# Shaping a nanobody against a Trm112 family protein

The target is a Trm112 family protein, or possibly one domain of it, from a Nitrososphaerota archaeon.

Target sequence: MRRSMLDILACPIDKYYPLELFEIDTTEDTTINETVIKEGVLFCTQCSRFYPITEEIPVMLPDELREKEKDIEFLQKWQEKIPNKITKNGNPWHL

Starting nanobody: EVQLVESGGGLVQPGGSLRLSCAASGSISDYSLDAWYRQAPGKGRELVAGILLGIRKRYADSVKGRFTISRDNAKNTLYLQMNSLRPEDTAVYYCAFFNLSPERGKGKDYWGQGTLVTVSS

The two are predicted to dock like this:
């Protein structure tokens, strides 16, 4: 996810803006001098939904299109870098 | 497999208007962020406008009220209507499509080659 996308992204469920961004692993696109988030989390403070960023892609899908097992694996993998409000109390599911 | 072709750039006087087009070849995900970026000489590339999930539009503060982003789904084309143009709008304009869903065989992002807009008297 390009960091500039945060200026446009909103919660797909309740349309809340802005989302919180937690960067876990980043790289640089030197062509345009932009930070790219490889791994991270987007979080809606209004509904407490989280949206993983994996392999540069923010997974901004409704709950019924989310894959619970993949989301739980993501939270487990990055547990030490993700705030407890997400890992313990996040929606649609948490650890 | 998605190719983006931009058109509509050119030389225009201050206060003039231009309409940029970005035709996409191939299938684009329904879960995308469709955007226009611009890059002025000696500056980084900046976000100008975007459409989130084909519905929610947002604009950089510098272009609000002057620029309008839109998408024609039947033509698979993204537009940027630029009104009340100013010299500071001079840049190469790029269209981009960002995937918001992990899909097999789909790229993370797609970019056009850019189209030059020059606003000068």
């Amino acid at each position: 996810m390009r960091r500039s996308m945060l200026d446009i992204l909103a919660c797909p469920i309740d349309k809340y803006y802005p989302l919180e961004l937690f960067e876990i692993d980043t790289t640089e696109d030197t062509t345009i001098n932009e930070t790219v988030i490889k791994e991270g989390v987007l979080f809606c403070t209004q509904c407490s939904r989280f949206y993983p960023i994996t392999e540069e892609i923010p997974v901004m899908l409704p709950d019924e299109l989310r894959e619970k097992e993949k989301d739980i694996e993501f939270l487990q993998k990055w547990q030490e870098k993700i705030p407890n409000k997400i890992t313990k109390n996040g929606n649609p599911w948490h650890l | 497999e998605v190719q983006l072709v931009e058109s509509g750039g050119g030389l225009v006087q201050p206060g003039g208007s231009l309409r940029l087009s970005c035709a996409a070849s191939g299938s684009i995900s329904d879960y995308s962020l469709d955007a226009w970026y611009r890059q002025a000489p000696g500056k980084g590339r900046e976000l100008v406008a975007g459409i989130l999930l084909g519905i929610r539009k947002r604009y950089a503060d510098s272009v609000k009220g002057r620029f309008t982003i839109s998408r024609d789904n039947a033509k698979n084309t993204l537009y940027l209507q630029m009104n009340s143009l100013r010299p500071e709008d001079t840049a190469v304009y790029y269209c981009a499509f960002f995937n918001l869903s992990p899909e097999r065989g789909k790229g993370k992002d797609y970019w056009g080659q850019g189209t030059l807009v020059t606003v000068s008297s």

The site joins the target's N-terminal region, including Met5, Ile8 and Leu9, to the stretch from Glu56 to Lys70. It is largely hydrophobic, with charged residues such as Arg2 and Glu56 alongside.

All structures and binding effects here are inferred by computation, not observed in experiments. Each candidate is built on the running best and compared with it. Substitutions are always in the nanobody, and the residues they contact are the target's. Numbering is sequential along each chain, rather than by an antibody scheme.

## 1. What do Leu52→Phe and Pro102→Thr do?

Leu52, in CDR2, rests on target Leu9 and Ala10, while Pro102, in CDR3, meets Val59. The pair is predicted to be strongly deleterious and is dropped. No reliable complex emerges. Added bulk or a loop loosened by losing proline could be responsible.

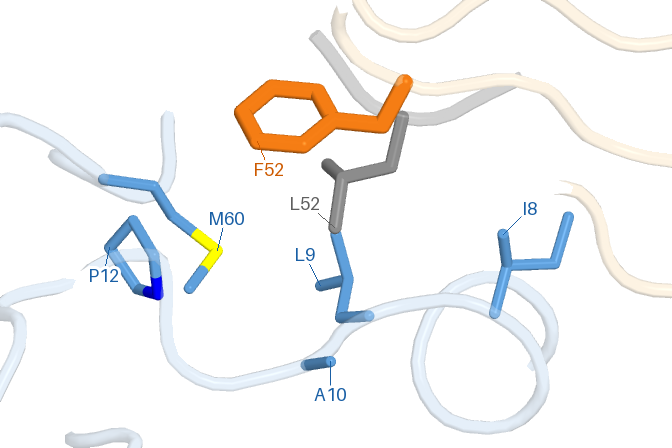
Leu52→Phe overlaid on the earlier pose near target Leu9 and Ala10, with the old side chain gray, the new one orange and target residues blue, as in all close-ups. Only one of the repeated predictions is pictured each time, with dashes for its possible hydrogen bonds; a bond that most other predictions lack is treated as absent in the text.

## 2. How do Arg56→Trp and Phe98→Gln fare?

Arg56, in CDR2, grazes target Ala10 and Lys15; Phe98, in CDR3, lies against Arg2 and Met5. Predicted binding is about unchanged, so the starting design stays. Trp56 leans on Lys15, but Gln98 keeps only Met5, and framework Tyr37 loses its hydrogen bond to target Ser4. Gains and losses may cancel.

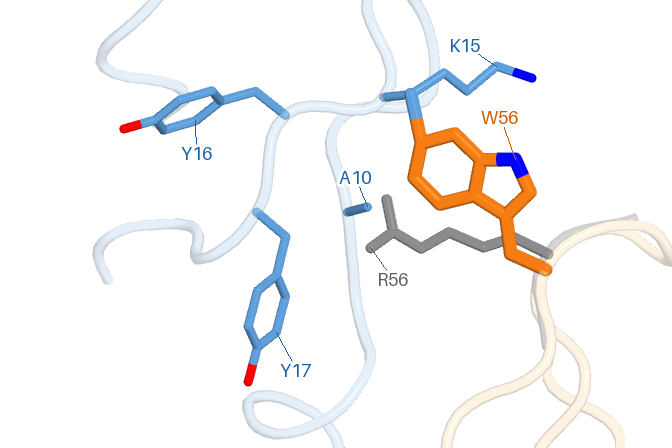
Arg56→Trp with target Ala10, Lys15, Tyr16 and Tyr17.

## 3. What comes of Leu33→Val and Arg104→Ser?

Leu33, in CDR1, touches target Met5 and Ile8, whereas Arg104, in CDR3, has no lasting partner. This candidate is superior by the score and becomes the running best. Val33 keeps both contacts and Ser104 stays free, while nanobody Tyr31 gains Pro62 and Leu100 gains Leu9. Valine may let the surfaces settle closer, though its effect cannot be separated from the serine's.

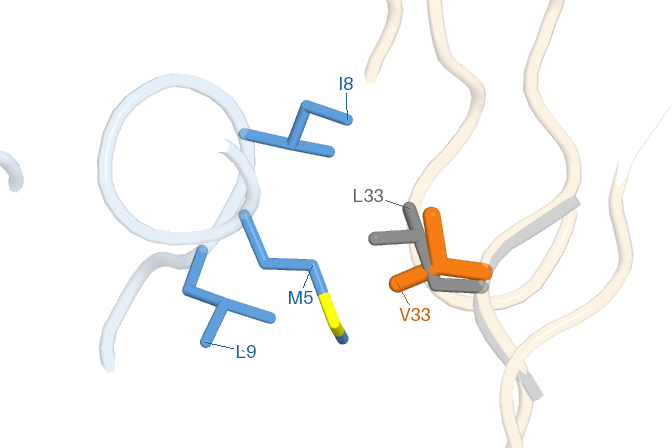
Leu33→Val with target Met5, Ile8 and Leu9.

## 4. What about Gly50→Leu, Asn99→Tyr and Leu100→Thr?

Gly50, in CDR2, skims target Ile8, and Asn99, in CDR3, skims Ile57 and Pro58. Leu100 contacts Leu9, Pro58 and Met60, with a backbone hydrogen bond to Met60. Predicted binding is much weaker, and none is kept. The complex cannot be modelled confidently; crowding at 50 or 99, or lost hydrophobic surface at 100, might explain it.

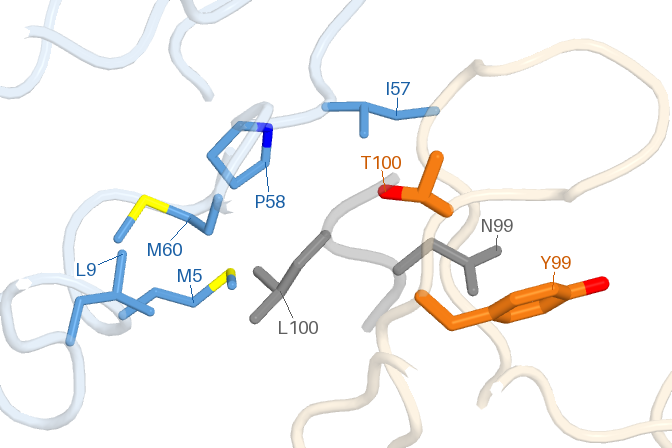
Leu100→Thr and Asn99→Tyr overlaid on the earlier pose near target Leu9, Ile57, Pro58 and Met60.

## 5. Where do Arg56→Asp, Arg58→Lys and Asp109→Ile lead?

Arg56 now touches target Ala10. Arg58, also in CDR2, lies along Ile8 and hydrogen-bonds to Tyr17, while Asp109, in CDR3, forms a salt bridge with Arg2. The set is far inferior by the score and is discarded. No dependable pose results. Isoleucine cannot form that salt bridge, which is one plausible cause.

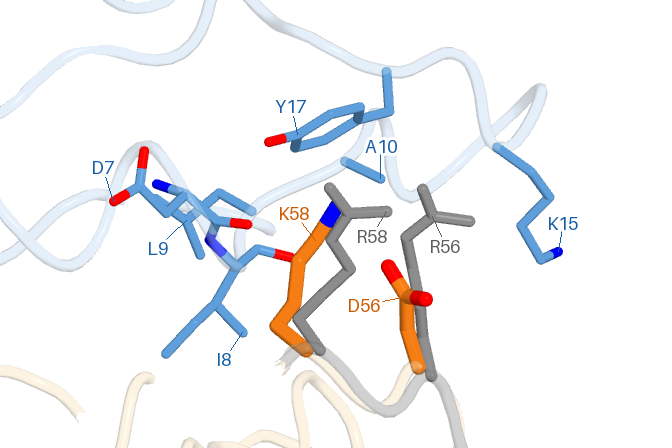
Arg58→Lys and Arg56→Asp overlaid on the earlier pose near target Asp7, Ile8, Ala10 and Tyr17.

## 6. What does Leu52→Met do?

Leu52 still sits against target Leu9 and Ala10. The substitution is predicted to boost binding and is carried forward. Met52 retains both partners and reaches Pro12, probably because its unbranched, flexible chain follows the surface better. Nearby, nanobody Ile55 gains Pro12 and Lys15, and Arg56 hydrogen-bonds to the Asp7 backbone, although some contacts elsewhere lapse.

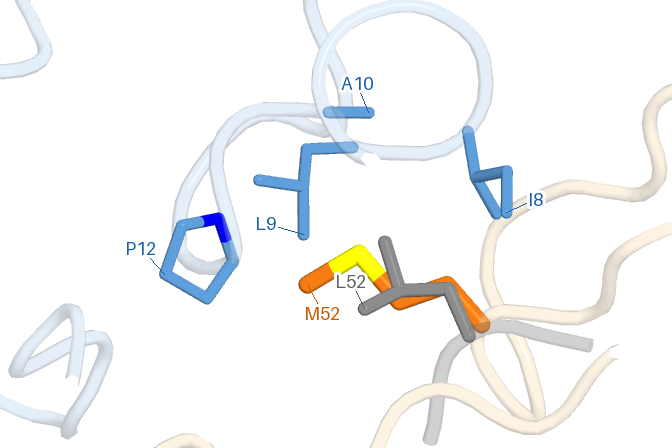
Leu52→Met with target Ile8, Leu9, Ala10 and Pro12.

## 7. How do Phe98→Tyr, Glu103→Tyr and Asp109→Glu fare?

Within CDR3, Phe98 touches target Arg2 and Met5, Glu103 has no stable contact, and Asp109 pairs with Arg2. Predicted binding is stronger, and all three join the running best. Tyr98 and Glu109 preserve the earlier interactions, while Tyr103 spreads across Val59, Leu61, Glu67 and Lys70. Its ring and hydroxyl suit this mixed nonpolar and charged patch, a likely but unisolated source of the gain.

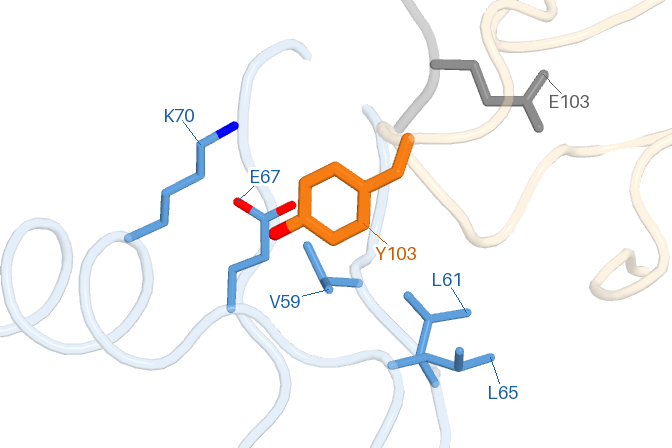
Glu103→Tyr with target Val59, Leu61, Leu65, Glu67 and Lys70.

## 8. What follows from Met52→Phe and Lys108→Phe?

Met52 covers target Leu9, Ala10 and Pro12. Lys108, in CDR3, lies along Ile57 and forms a salt bridge with Glu56. Together they are predicted to diminish binding sharply, so both are dropped. Phe52 adds Ile8 and Met60, and Phe108 meets Ile57 and Pro58. However, the salt bridge disappears, as do CDR2 hydrogen bonds to Asp7 and Lys15, and these losses may outweigh the new packing.

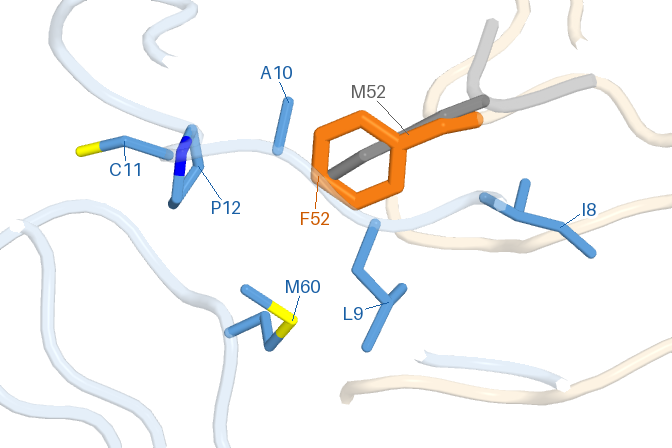
Met52→Phe with target Ile8, Leu9, Ala10, Pro12 and Met60.

## 9. What happens with Gly50→Trp, Tyr103→His and Lys108→Val?

Gly50 lies just within reach of target Ile8, Tyr103 covers the patch around Leu61, and Lys108 pairs with Glu56. The combination is predicted to be highly deleterious and is set aside. It yields no trustworthy pose. Tryptophan may not fit where glycine sits, histidine offers a smaller ring than tyrosine, and valine cannot pair with a charge.

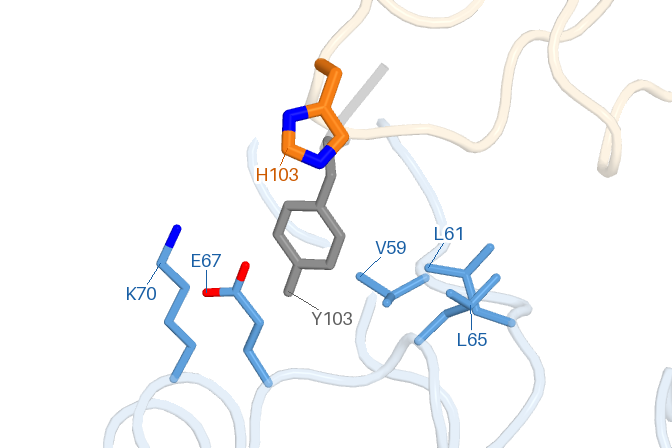
Tyr103→His overlaid on the earlier pose near target Val59, Leu61, Glu67 and Lys70.

## 10. What about Tyr31→His, Tyr98→Ala and Ser101→Ala?

Tyr31, in CDR1, rests on target Leu61, Pro62 and Leu65. Tyr98 touches Arg2 and Met5, and Ser101, in CDR3, touches Leu61. The candidate is inferior by the score, leaving the running best unchanged. His31 gains a hydrogen bond to the Met60 backbone but gives up Pro62 and Leu65. Ala98 loses Arg2, and Ala101 makes only glancing contact. Thinner packing is the likely cost.

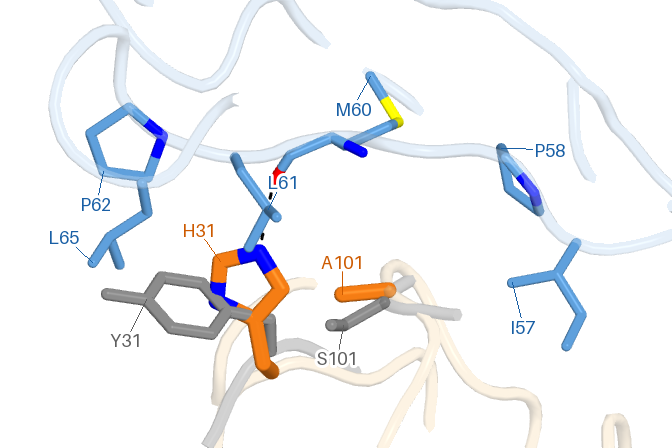
Tyr31→His and Ser101→Ala with target Met60, Leu61, Pro62 and Leu65.

## 11. What does Lys108→Phe do alone?

Lys108 contacts target Ile57 and balances the charge of Glu56. Predicted binding becomes far weaker, so lysine stays. Phe108 finds Met1, Met5, Ile57 and Pro58, but the salt bridge goes, again with the CDR2 hydrogen bonds to Asp7 and Lys15. Hydrophobic contact appears a poor trade for charge pairing here. This substitution could account for candidate 8 without implicating Phe52.

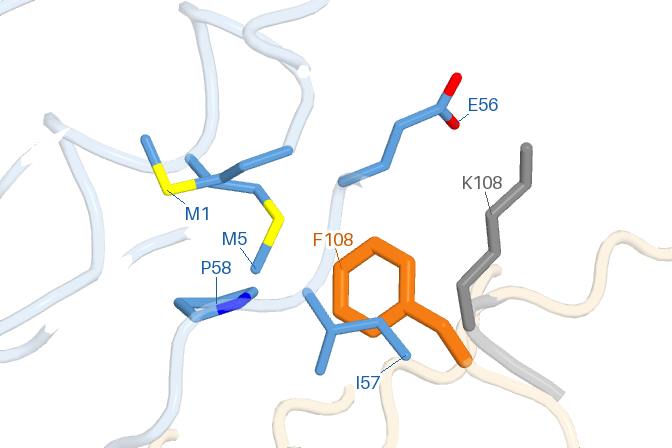
Lys108→Phe with target Met1, Met5, Glu56, Ile57 and Pro58.

## 12. Where do Tyr31→Phe, Leu53→Asn and Arg56→Ile lead?

Tyr31 covers target Leu61, Pro62 and Leu65, while Leu53, in CDR2, has no regular partner. Arg56 hydrogen-bonds to Tyr17 and the Asp7 backbone. The trio is predicted to be beneficial and is adopted. Phe31 keeps the same partners, suggesting the hydroxyl is dispensable. Asn53 stays free and Ile56 meets Lys15. Nanobody Arg58 takes over the Asp7 bond, and framework Arg45 gains a backbone hydrogen bond with target Ile32. No single substitution can be credited.

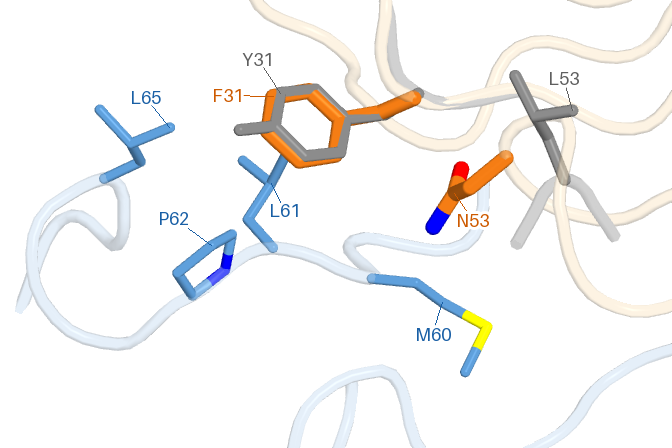
Tyr31→Phe and Leu53→Asn with target Met60, Leu61, Pro62 and Leu65.

## 13. How do Phe31→Val, Val33→Ala and Leu100→Phe fare?

Phe31 spans target Leu61, Pro62 and Leu65, and Val33 touches Ile8. Leu100 meets Leu9 and bonds to the Met60 backbone. This set is predicted to diminish binding and is not retained. Val31 reaches only Leu61, Ala33 hardly meets Ile8, and Phe100 adds Pro58 but loses the backbone bond. Shrinking the CDR1 side chains while enlarging residue 100 probably loosens the fit.

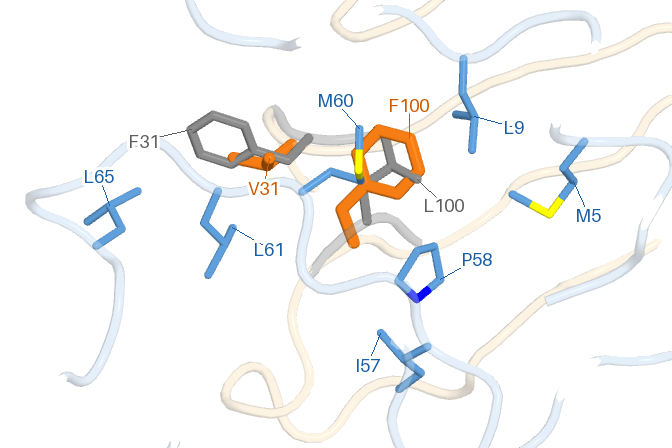
Leu100→Phe and Phe31→Val with target Leu9, Pro58, Met60, Leu61 and Leu65.

## 14. What comes of Val33→Ile and Ser101→Leu?

Val33 sits against target Ile8, and Ser101 against Leu61. By the score the pair is greatly inferior, and it is dropped. Ile33 adds Leu9 and Leu101 keeps Leu61, but nanobody Leu100 trades Leu9 for Pro58, and the framework loses its backbone bond to Ile32. The extra bulk may displace neighboring residues.

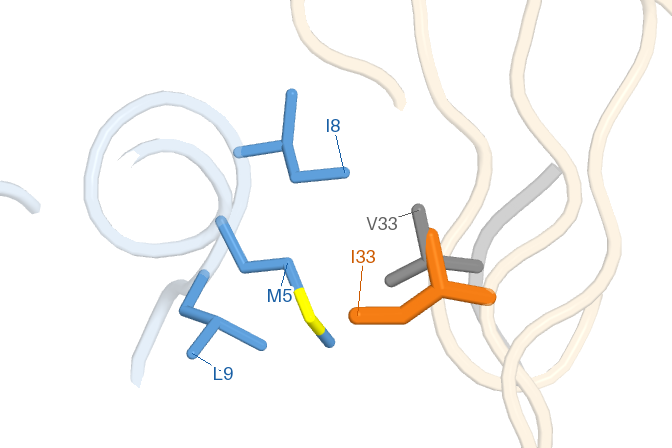
Val33→Ile with target Met5, Ile8 and Leu9.

## 15. What does Ser101→Ile do?

Ser101 touches target Leu61, right beside the backbone bond between nanobody Leu100 and target Met60. The substitution is predicted to be severely deleterious, so serine remains. Ile101 only brushes Ile57 and Leu61, and the backbone bonds to Met60 and Ile32 both vanish. Since candidates with alanine or leucine here also lose ground, serine's small size and polarity together may support the loop's shape.

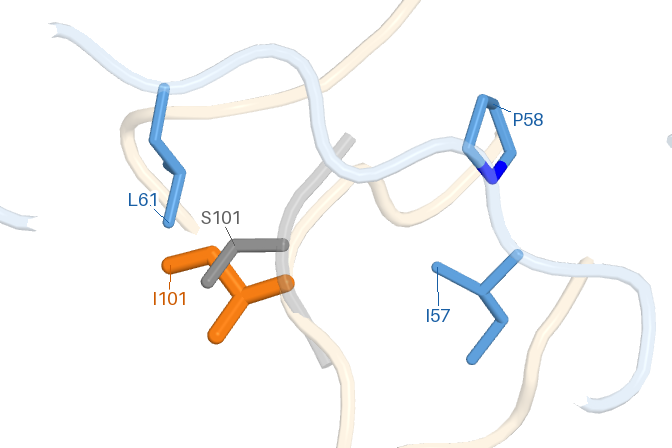
Ser101→Ile with target Ile57, Pro58 and Leu61.

## 16. What happens with Arg58→Tyr?

Arg58 hydrogen-bonds to the backbone of target Asp7 and lies against Ile8 and Tyr17. The change is predicted to be neutral, and arginine is kept. Tyr58 rests on Asp7 and Ile8 without that bond or the Tyr17 contact, while framework Leu47 gains Ser4. The new packing seems to offset the losses.

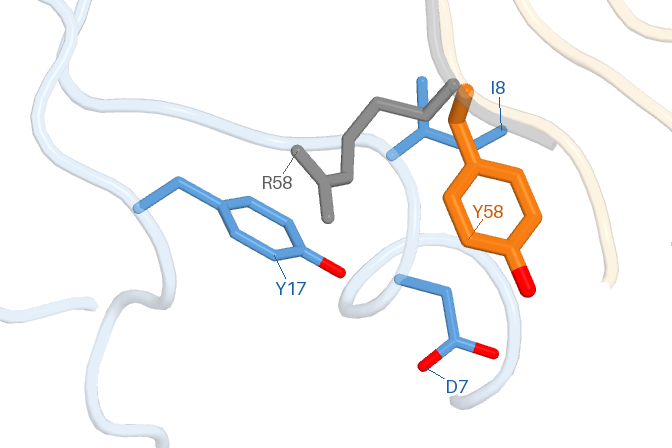
Arg58→Tyr with target Asp7, Ile8 and Tyr17.

## 17. What about Val33→Asp, Tyr98→Ser and Asn99→Ser?

Val33 contacts target Ile8, Tyr98 covers Arg2 and Met5, and Asn99 lightly meets Ile57 and Pro58. Predicted binding is substantially weaker, and none is adopted. The binder has no convincing placement. A charge against Ile8 and the loss of the ring over Met5 are both plausible causes.

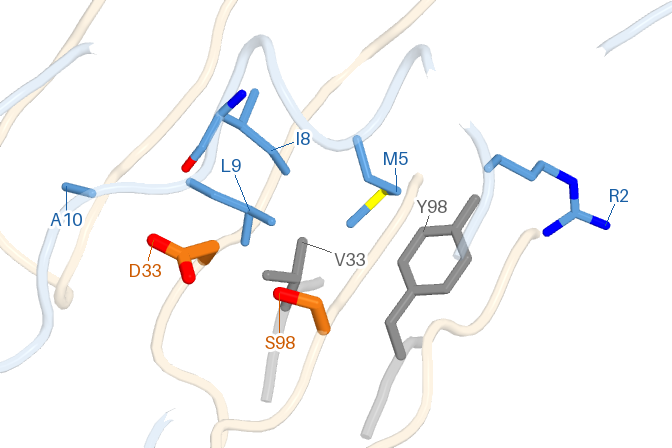
Val33→Asp and Tyr98→Ser overlaid on the earlier pose near target Arg2, Met5 and Ile8.

## 18. How do Leu100→His and Ser101→Ala fare?

Leu100 touches target Leu9 and Met60 and bonds to the latter's backbone; Ser101 touches Leu61. The pair is predicted to diminish binding greatly and is discarded. His100 retains Met60 contact but loses Leu9 and the hydrogen bond, while Ala101 leaves Leu61. A polar ring may suit this hydrophobic spot poorly, though alanine could share the responsibility.

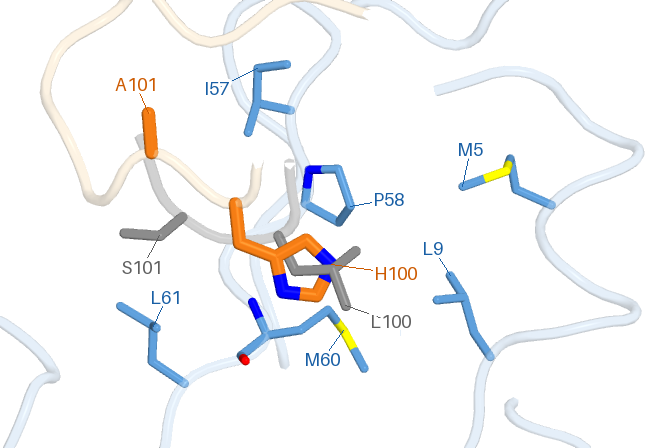
Leu100→His and Ser101→Ala with target Leu9, Ile57, Met60 and Leu61.

## What does this target want from a binder?

The overall best is candidate 12, far superior to the start by the score and with a confidently modelled interface. It carries Tyr31→Phe, Leu33→Val, Leu52→Met, Leu53→Asn, Arg56→Ile, Phe98→Tyr, Glu103→Tyr, Arg104→Ser and Asp109→Glu.

Final nanobody: EVQLVESGGGLVQPGGSLRLSCAASGSISDFSVDAWYRQAPGKGRELVAGIMNGIIKRYADSVKGRFTISRDNAKNTLYLQMNSLRPEDTAVYYCAFYNLSPYSGKGKEYWGQGTLVTVSS

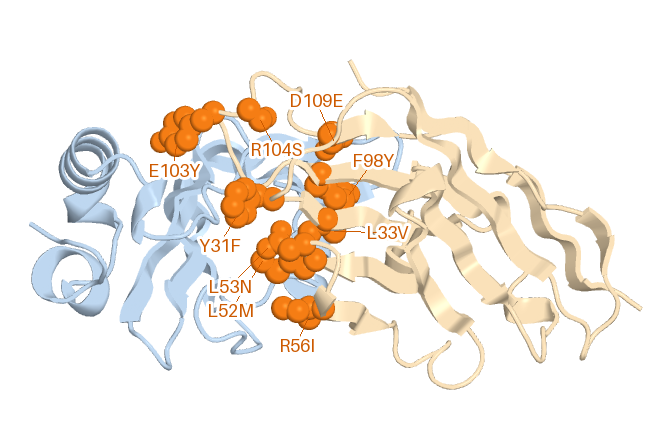
The whole final complex, with the target pale blue, the binder pale orange and side chains that differ from the start as orange spheres.

The predictions favor closely fitted hydrophobic side chains: Val33 on target Ile8, flexible Met52 across Leu9, Ala10 and Pro12, and Leu100 against Leu9 and Met60 with its backbone bond intact. They favor aromatic rings at binder position 31, over target Leu61, Pro62 and Leu65; at 98, over Arg2 and Met5; and at 103, beside Leu61, Glu67 and Lys70. They also favor complementary charges, with Lys108 facing target Glu56 and an acidic residue at 109 facing Arg2, and a small, polar serine at 101. Position 58 accepts arginine or tyrosine.

The clearest substitutions to avoid are Lys108→Phe and Ser101→Ile, each predicted to be strongly deleterious alone. Bulk at 50, a charge at 33 and polar residues at 100 also look unfavorable, though they appear only in combinations. Extra hydrophobic contact is not favored when it costs a salt bridge or the backbone bond to target Met60.